# Side-chain changes in a minibinder against an Actinomyces Imm26 family immunity protein

The site on this Imm26 family immunity protein from Actinomyces mixes methionines, leucines and aromatic rings with hydroxyl groups and charged side chains. A binder has to cover the nonpolar surface while offering partners to any polar groups it shields from water.

Target sequence: MITTRKLERQRRKYKITPPRKGDVFTIPLDDGRVHLGQVIAFERFDLLFYTVVFDLVTTPERAPGLVDRALASRPILAGQTMDALFRPGGWKVVGNRPSDAARFLPAYKMDTPRGIFVKDFLTTRQRPATPEEAEHLPPERSTSPMTFQMALNSFHGLADHLDYFDTMDPDNIITAREVFGD

Starting design, a helical minibinder of 65 residues: MKSREILLLFLKEELLNFIKSAGLTNPSTQKKVDEAIAKYADDGDFEAFEKVMNELMKMYRKKKK

Computed backbone of the complex, before any changes:
Amino acid sequence: MITTRKLERQRRKYKITPPRKGDVFTIPLDDGRVHLGQVIAFERFDLLFYTVVFDLVTTPERAPGLVDRALASRPILAGQTMDALFRPGGWKVVGNRPSDAARFLPAYKMDTPRGIFVKDFLTTRQRPATPEEAEHLPPERSTSPMTFQMALNSFHGLADHLDYFDTMDPDNIITAREVFGD
Amino acid sequence: MKSREILLLFLKEELLNFIKSAGLTNPSTQKKVDEAIAKYADDGDFEAFEKVMNELMKMYRKKKK
Repeated sequence: MITTRKLERQRRKYKITPPRKGDVFTIPLDDGRVHLGQVIAFERFDLLFYTVVFDLVTTPERAPGLVDRALASRPILAGQTMDALFRPGGWKVVGNRPSDAARFLPAYKMDTPRGIFVKDFLTTRQRPATPEEAEHLPPERSTSPMTFQMALNSFHGLADHLDYFDTMDPDNIITAREVFGD
Repeated sequence: MKSREILLLFLKEELLNFIKSAGLTNPSTQKKVDEAIAKYADDGDFEAFEKVMNELMKMYRKKKK
């Protein structure tokens, strides 16, 4: 069984600095450029978080000055992930701004003994799924930060495309706002 | 369910979805995935997961050539 002490030891071993809600951070491309992303919200156990990456490419040196411009840009990737790459040479926090949770947070379907339900990201709302929702909503899924980087590189032709990356395309993500009516 | 157990579940599903999408669903690849998940569950070392993901991507690039 993995304990809180083991988790803290791993973070020290890899020099991981966990981000906070609203943190704006750089994600590196293989060619040395960076995109900016934002931590939108943590799930109820504060271990995993939902993040959005924006359509603005820059250098690591310029990124801290471009936070607001990036947040005004179109989202190009989104998903639930973990803090494993918030370490030297990896993802780097460069600012913090209020996050637009209502705009970005997803809805998921949930397979239970009582049938298929829909839920929001924070698990504060849930109800039985309609037949259409049961067929078309995705189950809750997390994506490793390495896969986020691969998908981002693929967006620029720096890596091959995989169908799996389409699950992180904001155009393919159904939001809690769409499902629960906000 | 404990936070670490939730993370293990999602990392396991990540690896399985990757091998399905990349067309690498064979017994040897499945064994590598199972071993990485077991090592992560035992000592919490994310390095094993990162290593297996990198190996799978390399295998995928070779398959496409």

No laboratory measurement is involved: the structures and the effect of each change are computed predictions. Each mutant is compared with the parent, the best design up to that point.

## D45S

Against the parent, D45S is predicted to give a better binder, and it is carried forward. This loop residue trades a hydrogen bond to target Y14 for glancing contact with target Q10 and Y14, while binder R4 and Y40 gain contacts with target I2. The benefit may come from that wider adjustment.

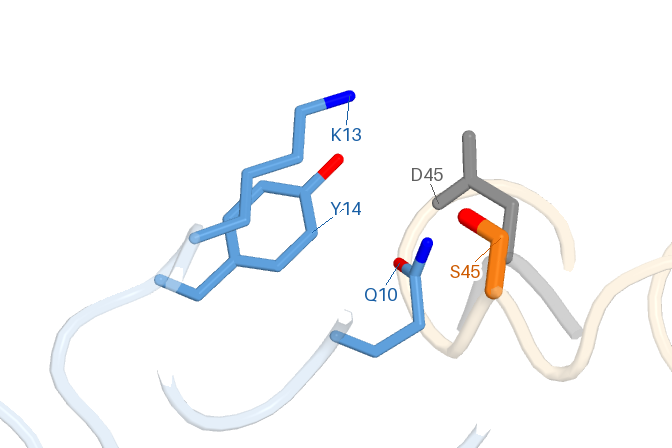
D45S near target Q10, K13 and Y14, with the old side chain gray, the new one orange and target residues blue. Only one of the repeated predictions is pictured each time, with dashes for its possible hydrogen bonds; the text goes by what most predictions agree on, which may be fewer bonds.

## F18Q and A22S

Together, F18Q and A22S sharply lower predicted affinity, so the parent stays. In the parent's first helix, F18 lies against target M150 and L162, and A22 only grazes L162. The mutant cannot be placed reliably on the target. Losing nonpolar cover at position 18 is a plausible cause, but the two changes are not separated.

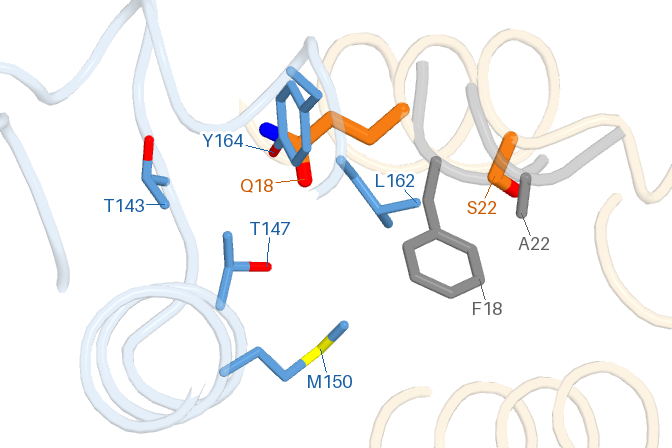
F18Q and A22S, laid onto the parent's pose, near target M150, L162 and Y164.

## I6R

Calculations indicate that I6R favors complex formation, and the mutant becomes the parent. I6, in the first helix, has no consistent partner in the previous parent, whereas arginine forms a salt bridge with target E140. Pairing opposite charges probably explains the gain.

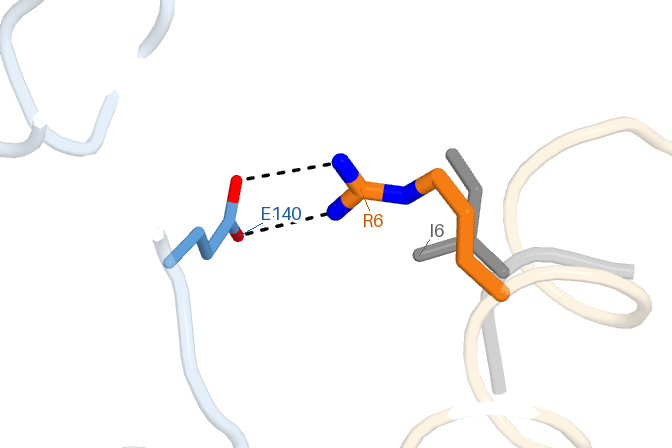
I6R beside target E140.

## E14G

E14G is predicted to leave a far poorer binder and is discarded. From the first helix, E14 hydrogen-bonds to the backbone of target S144 and the hydroxyls of target S144 and T147. Glycine has no side chain to do this and may also loosen the helix; no dependable binding arrangement emerges.

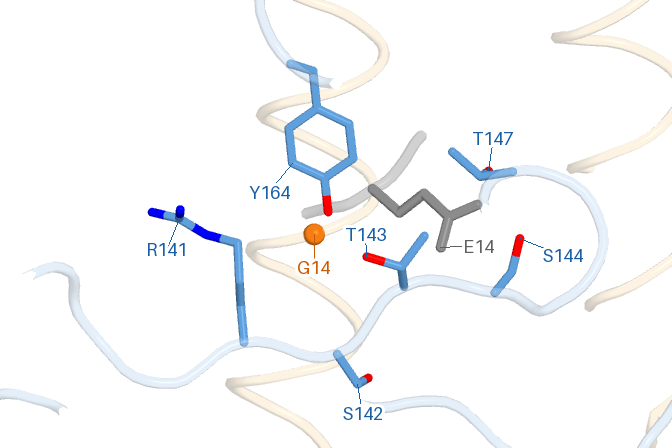
E14G near target T143, S144, T147 and Y164.

## F46L

F46L greatly lowers modelled affinity and is not kept. F46, in the third helix, spans target M82, A84, S144, P145 and M146. Leucine retains only M82 and A84, suggesting that this patch needs the breadth of the ring as well as its nonpolar character.

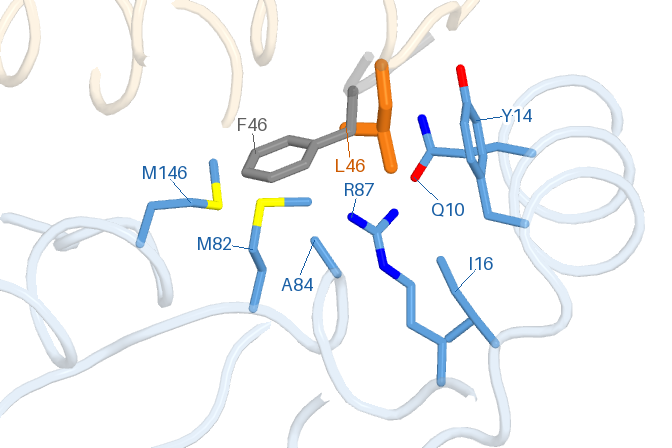
F46L near target M82, A84 and M146.

## E14D

E14D is computed to favor complex formation and is carried forward. Aspartate preserves the hydrogen bonds to target S144 and T147 and adds one to target Y164. Nearby, binder L11 reaches target S144, and binder S21 bonds to the backbone of target D163. The shorter acid may let the helix sit more snugly.

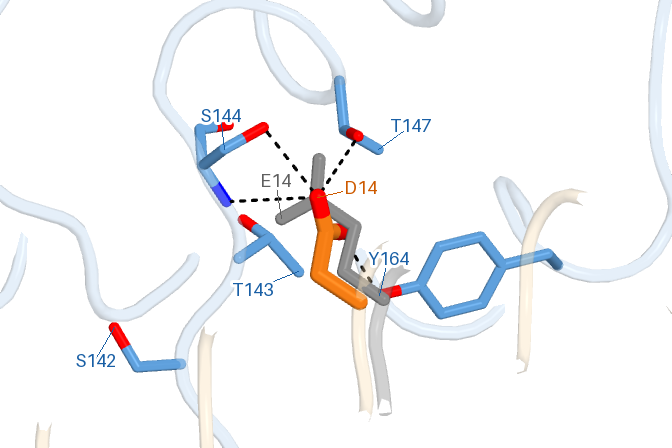
E14D near target T143, S144, T147 and Y164.

## S3P

S3P leaves predicted binding about the same, and the parent is retained. Both residues rest against target F45. Proline is often tolerated in a helix's first turn, where its missing amide hydrogen costs little, and that may apply here.

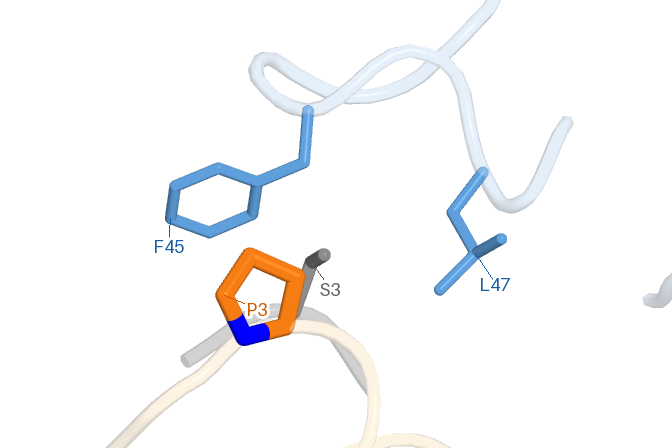
S3P beside target F45 and L47.

## S21A

S21A keeps expected affinity roughly unchanged and is not adopted. This first-helix position loses its hydrogen bonds to the backbone of target D163 and Y164 and meets target L162 instead. Either those bonds are worth little, or new contacts, including a bond from binder Y60 to target D160, offset them.

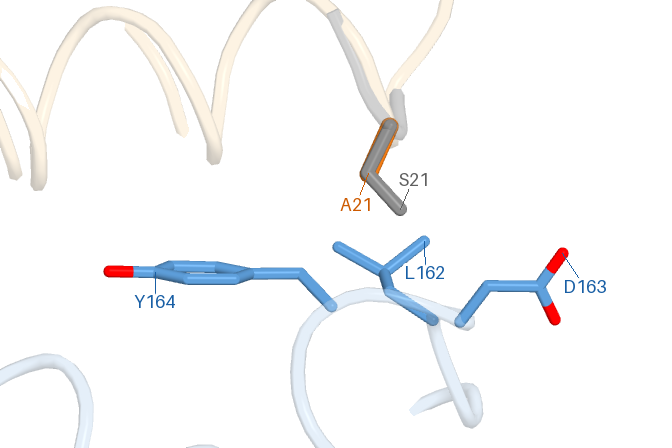
S21A beside target L162, D163 and Y164.

## S3P and F18I

In the calculations, S3P with F18I favors complex formation, and both enter the parent. P3 keeps the contact with target F45. Position 18 shifts from target M150 and L162 to L162 and Y164, and binder M57 also reaches L162. Since S3P alone is about neutral, F18I is the likelier source of the gain, perhaps through a better nonpolar fit.

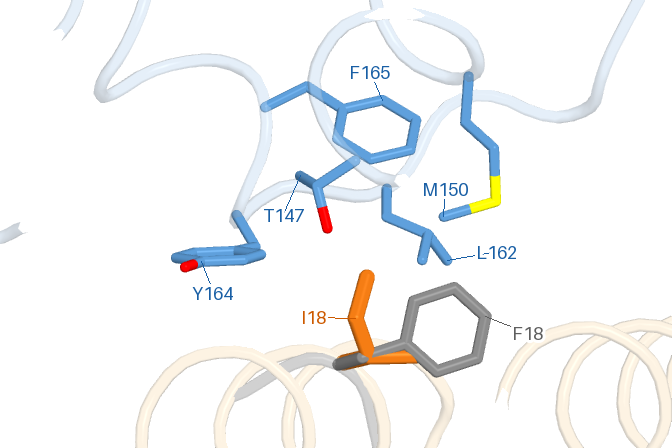
F18I near target M150, L162 and Y164.

## L7F and F46R

L7F with F46R is predicted to make a much poorer binder, and neither is kept. F7, in the first helix, retains target L47 and M82 and adds L48. R46 forms a salt bridge with target D83 but abandons target M82, L85, P145 and M146. Uncovering that patch would fit the F46L result, although L7F may share responsibility.

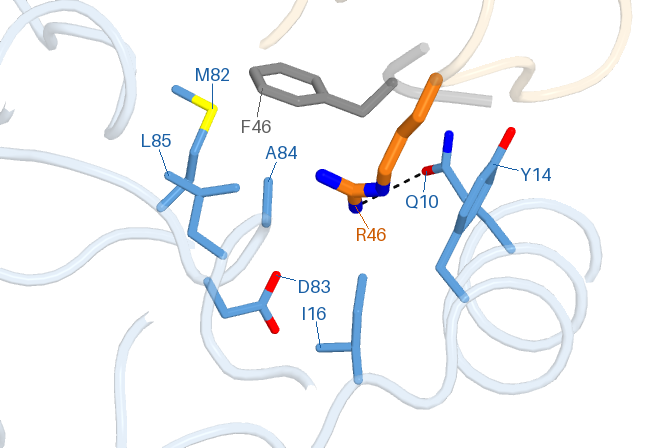
F46R near target I16, M82, D83, A84 and L85.

## F49Y

F49Y has little effect on computed affinity, so the parent stands. The new hydroxyl on this third-helix ring hydrogen-bonds to target S144, while contact with target M146 disappears. The gain and loss may cancel.

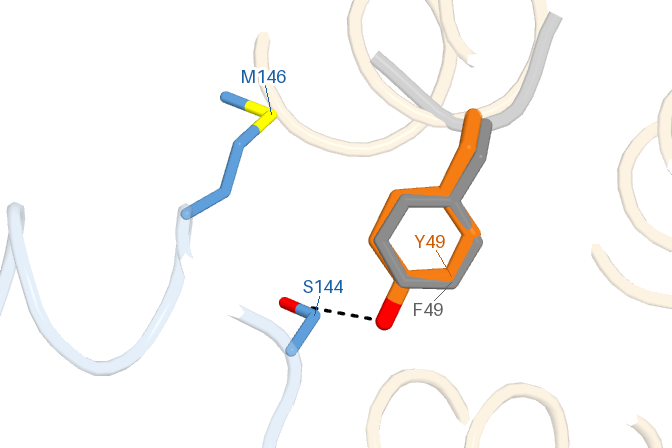
F49Y beside target S144 and M146.

## I18K

Modelling indicates that I18K strongly disfavors complex formation, and it is rejected. Lysine keeps isoleucine's contacts with target L162 and Y164, adds target M150 and hydrogen-bonds to target T147. The contacts alone do not explain the loss; a likely cost is partly burying a charge among nonpolar groups.

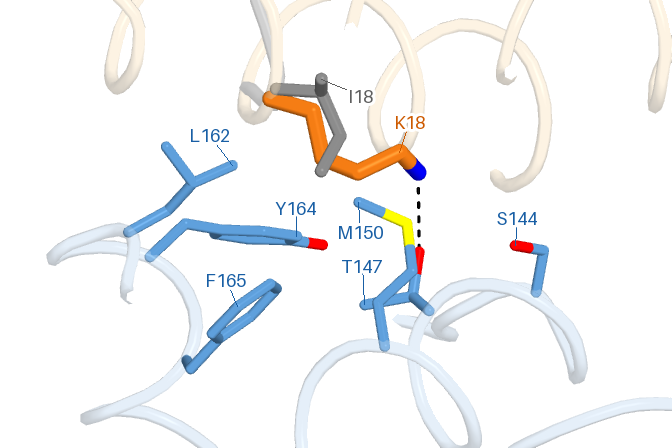
I18K near target T147, M150, L162 and Y164.

## L56V

Against the parent, L56V is predicted to bind about equally well and is not retained. Neither side chain at this third-helix position engages the target consistently, which probably explains the indifference.

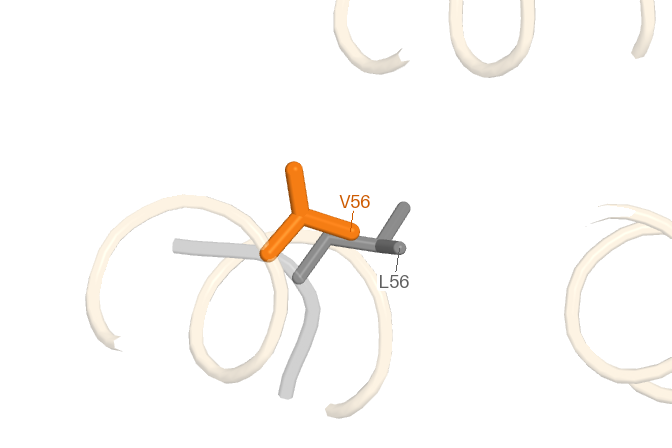
L56V, with no target residue close enough to be drawn.

## D14T

D14T lowers predicted affinity, so aspartate stays. Threonine bonds to the backbone of target S142 and S144 but loses the hydrogen bonds to the side chains of target S144, T147 and Y164. Binder F46 and F49 also lose target M146. A lone hydroxyl seems unable to replace the carboxylate, whose oxygens can accept bonds from several donors.

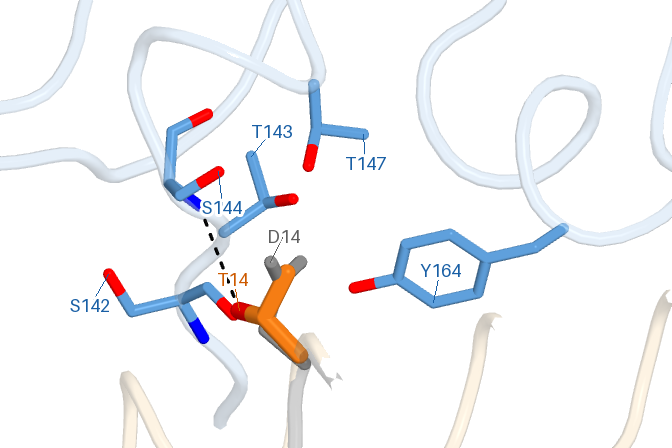
D14T near target S142, S144, T147 and Y164.

## I18P and S45G

I18P with S45G is calculated to disfavor the complex strongly, and both are dropped. P18 keeps target Y164 but loses L162, G45 in the loop only skims target Y14, and binder D14 loses its bond to target Y164. Proline this far into a helix may distort it, though neither change is tested alone.

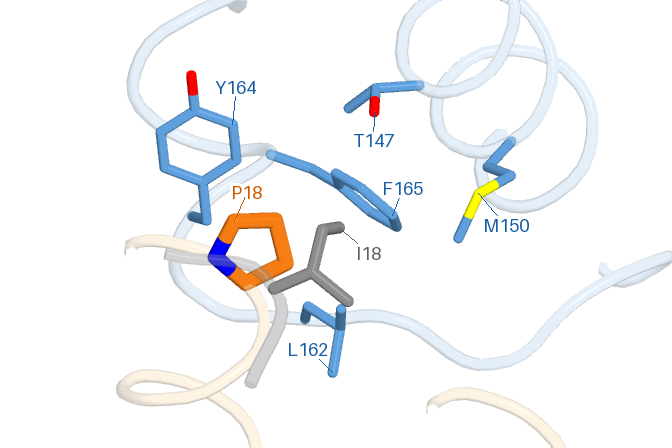
I18P near target M150, L162 and Y164.

## R61I

R61I is expected to leave binding essentially as it is, and the parent remains. R61, late in the third helix, only brushes target D160, and isoleucine finds no lasting partner. The position appears peripheral.

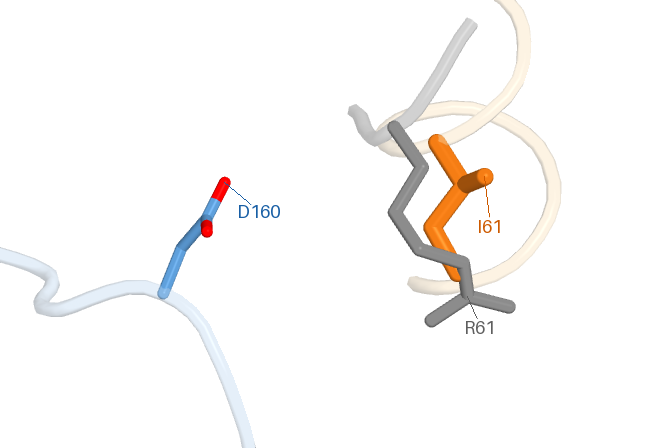
R61I near target D160.

## Y40F and D43W

Y40F with D43W reduces modelled affinity, and the pair is set aside. In the second helix, F40 loses tyrosine's contact with target I2 and only grazes target L7. W43, despite its bulk, makes just a faint contact with target K6, as aspartate does. Neither ring appears to find a useful surface, but their separate effects are unknown.

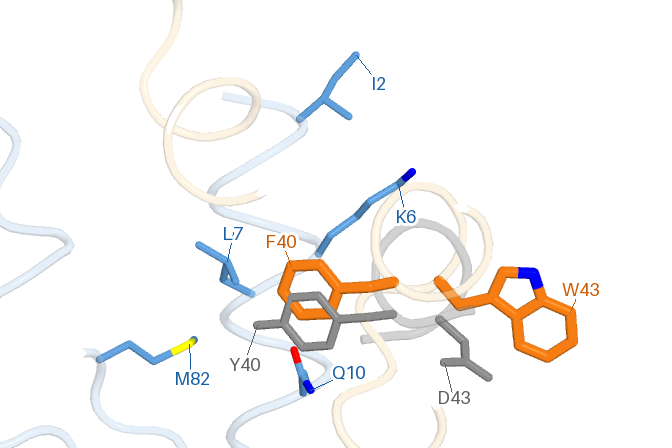
Y40F and D43W near target I2, K6, L7 and Q10.

## K64R

Calculations show K64R to be roughly neutral toward complex formation, and it is not adopted. Both side chains form a salt bridge from the end of the third helix to target D160, so either positive group seems to serve.

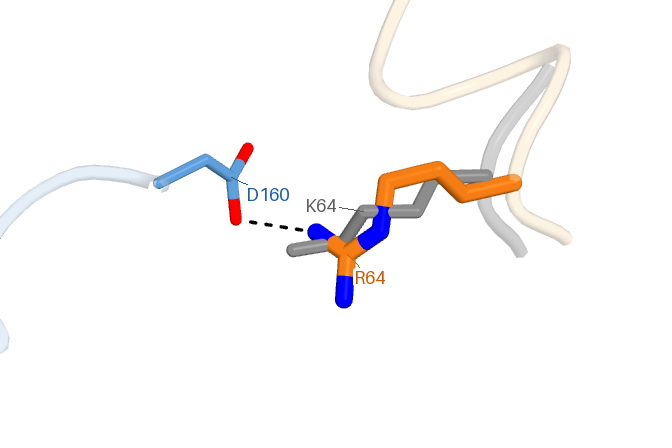
K64R beside target D160.

## The design carrying S3P, I6R, E14D, F18I and D45S

The best design overall combines these changes and is predicted to bind far better than the starting design, with a confidently modelled interface.

Final sequence: MKPRERLLLFLKEDLLNIIKSAGLTNPSTQKKVDEAIAKYADDGSFEAFEKVMNELMKMYRKKKK

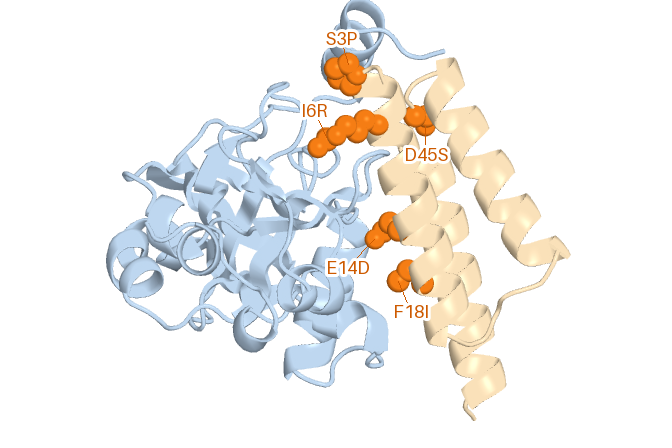
The whole final complex, with the target pale blue, the binder pale orange and side chains that differ from the start as orange spheres.

## What this target wants from a binder

The predictions rest most clearly on binder positions 14, 18 and 46. They favor a carboxylate at 14, preferably aspartate, facing target S144, T147 and Y164. At 18 they favor a nonpolar, helix-compatible side chain against target L162, with isoleucine apparently ahead of phenylalanine. At 46 they favor phenylalanine, spread across target M82, A84, P145 and M146.

Around these anchors, the predictions prefer arginine at 6, which pairs with target E43 and E140 in the final design, and serine over aspartate at 45. Binder L7, F10, L11, M53 and M57 supply further nonpolar contact, though none is tested alone. Positions 3, 21, 49, 56, 61 and 64 tolerate the changes tried.

The predictions argue against removing the acid at 14, placing lysine at 18 or shrinking the ring at 46 to leucine. Glutamine or proline at 18 and arginine at 46 are also suspect, on the evidence of paired changes. An extra hydrogen bond or salt bridge does not ensure better predicted binding, particularly where it costs nonpolar contact or buries a charge.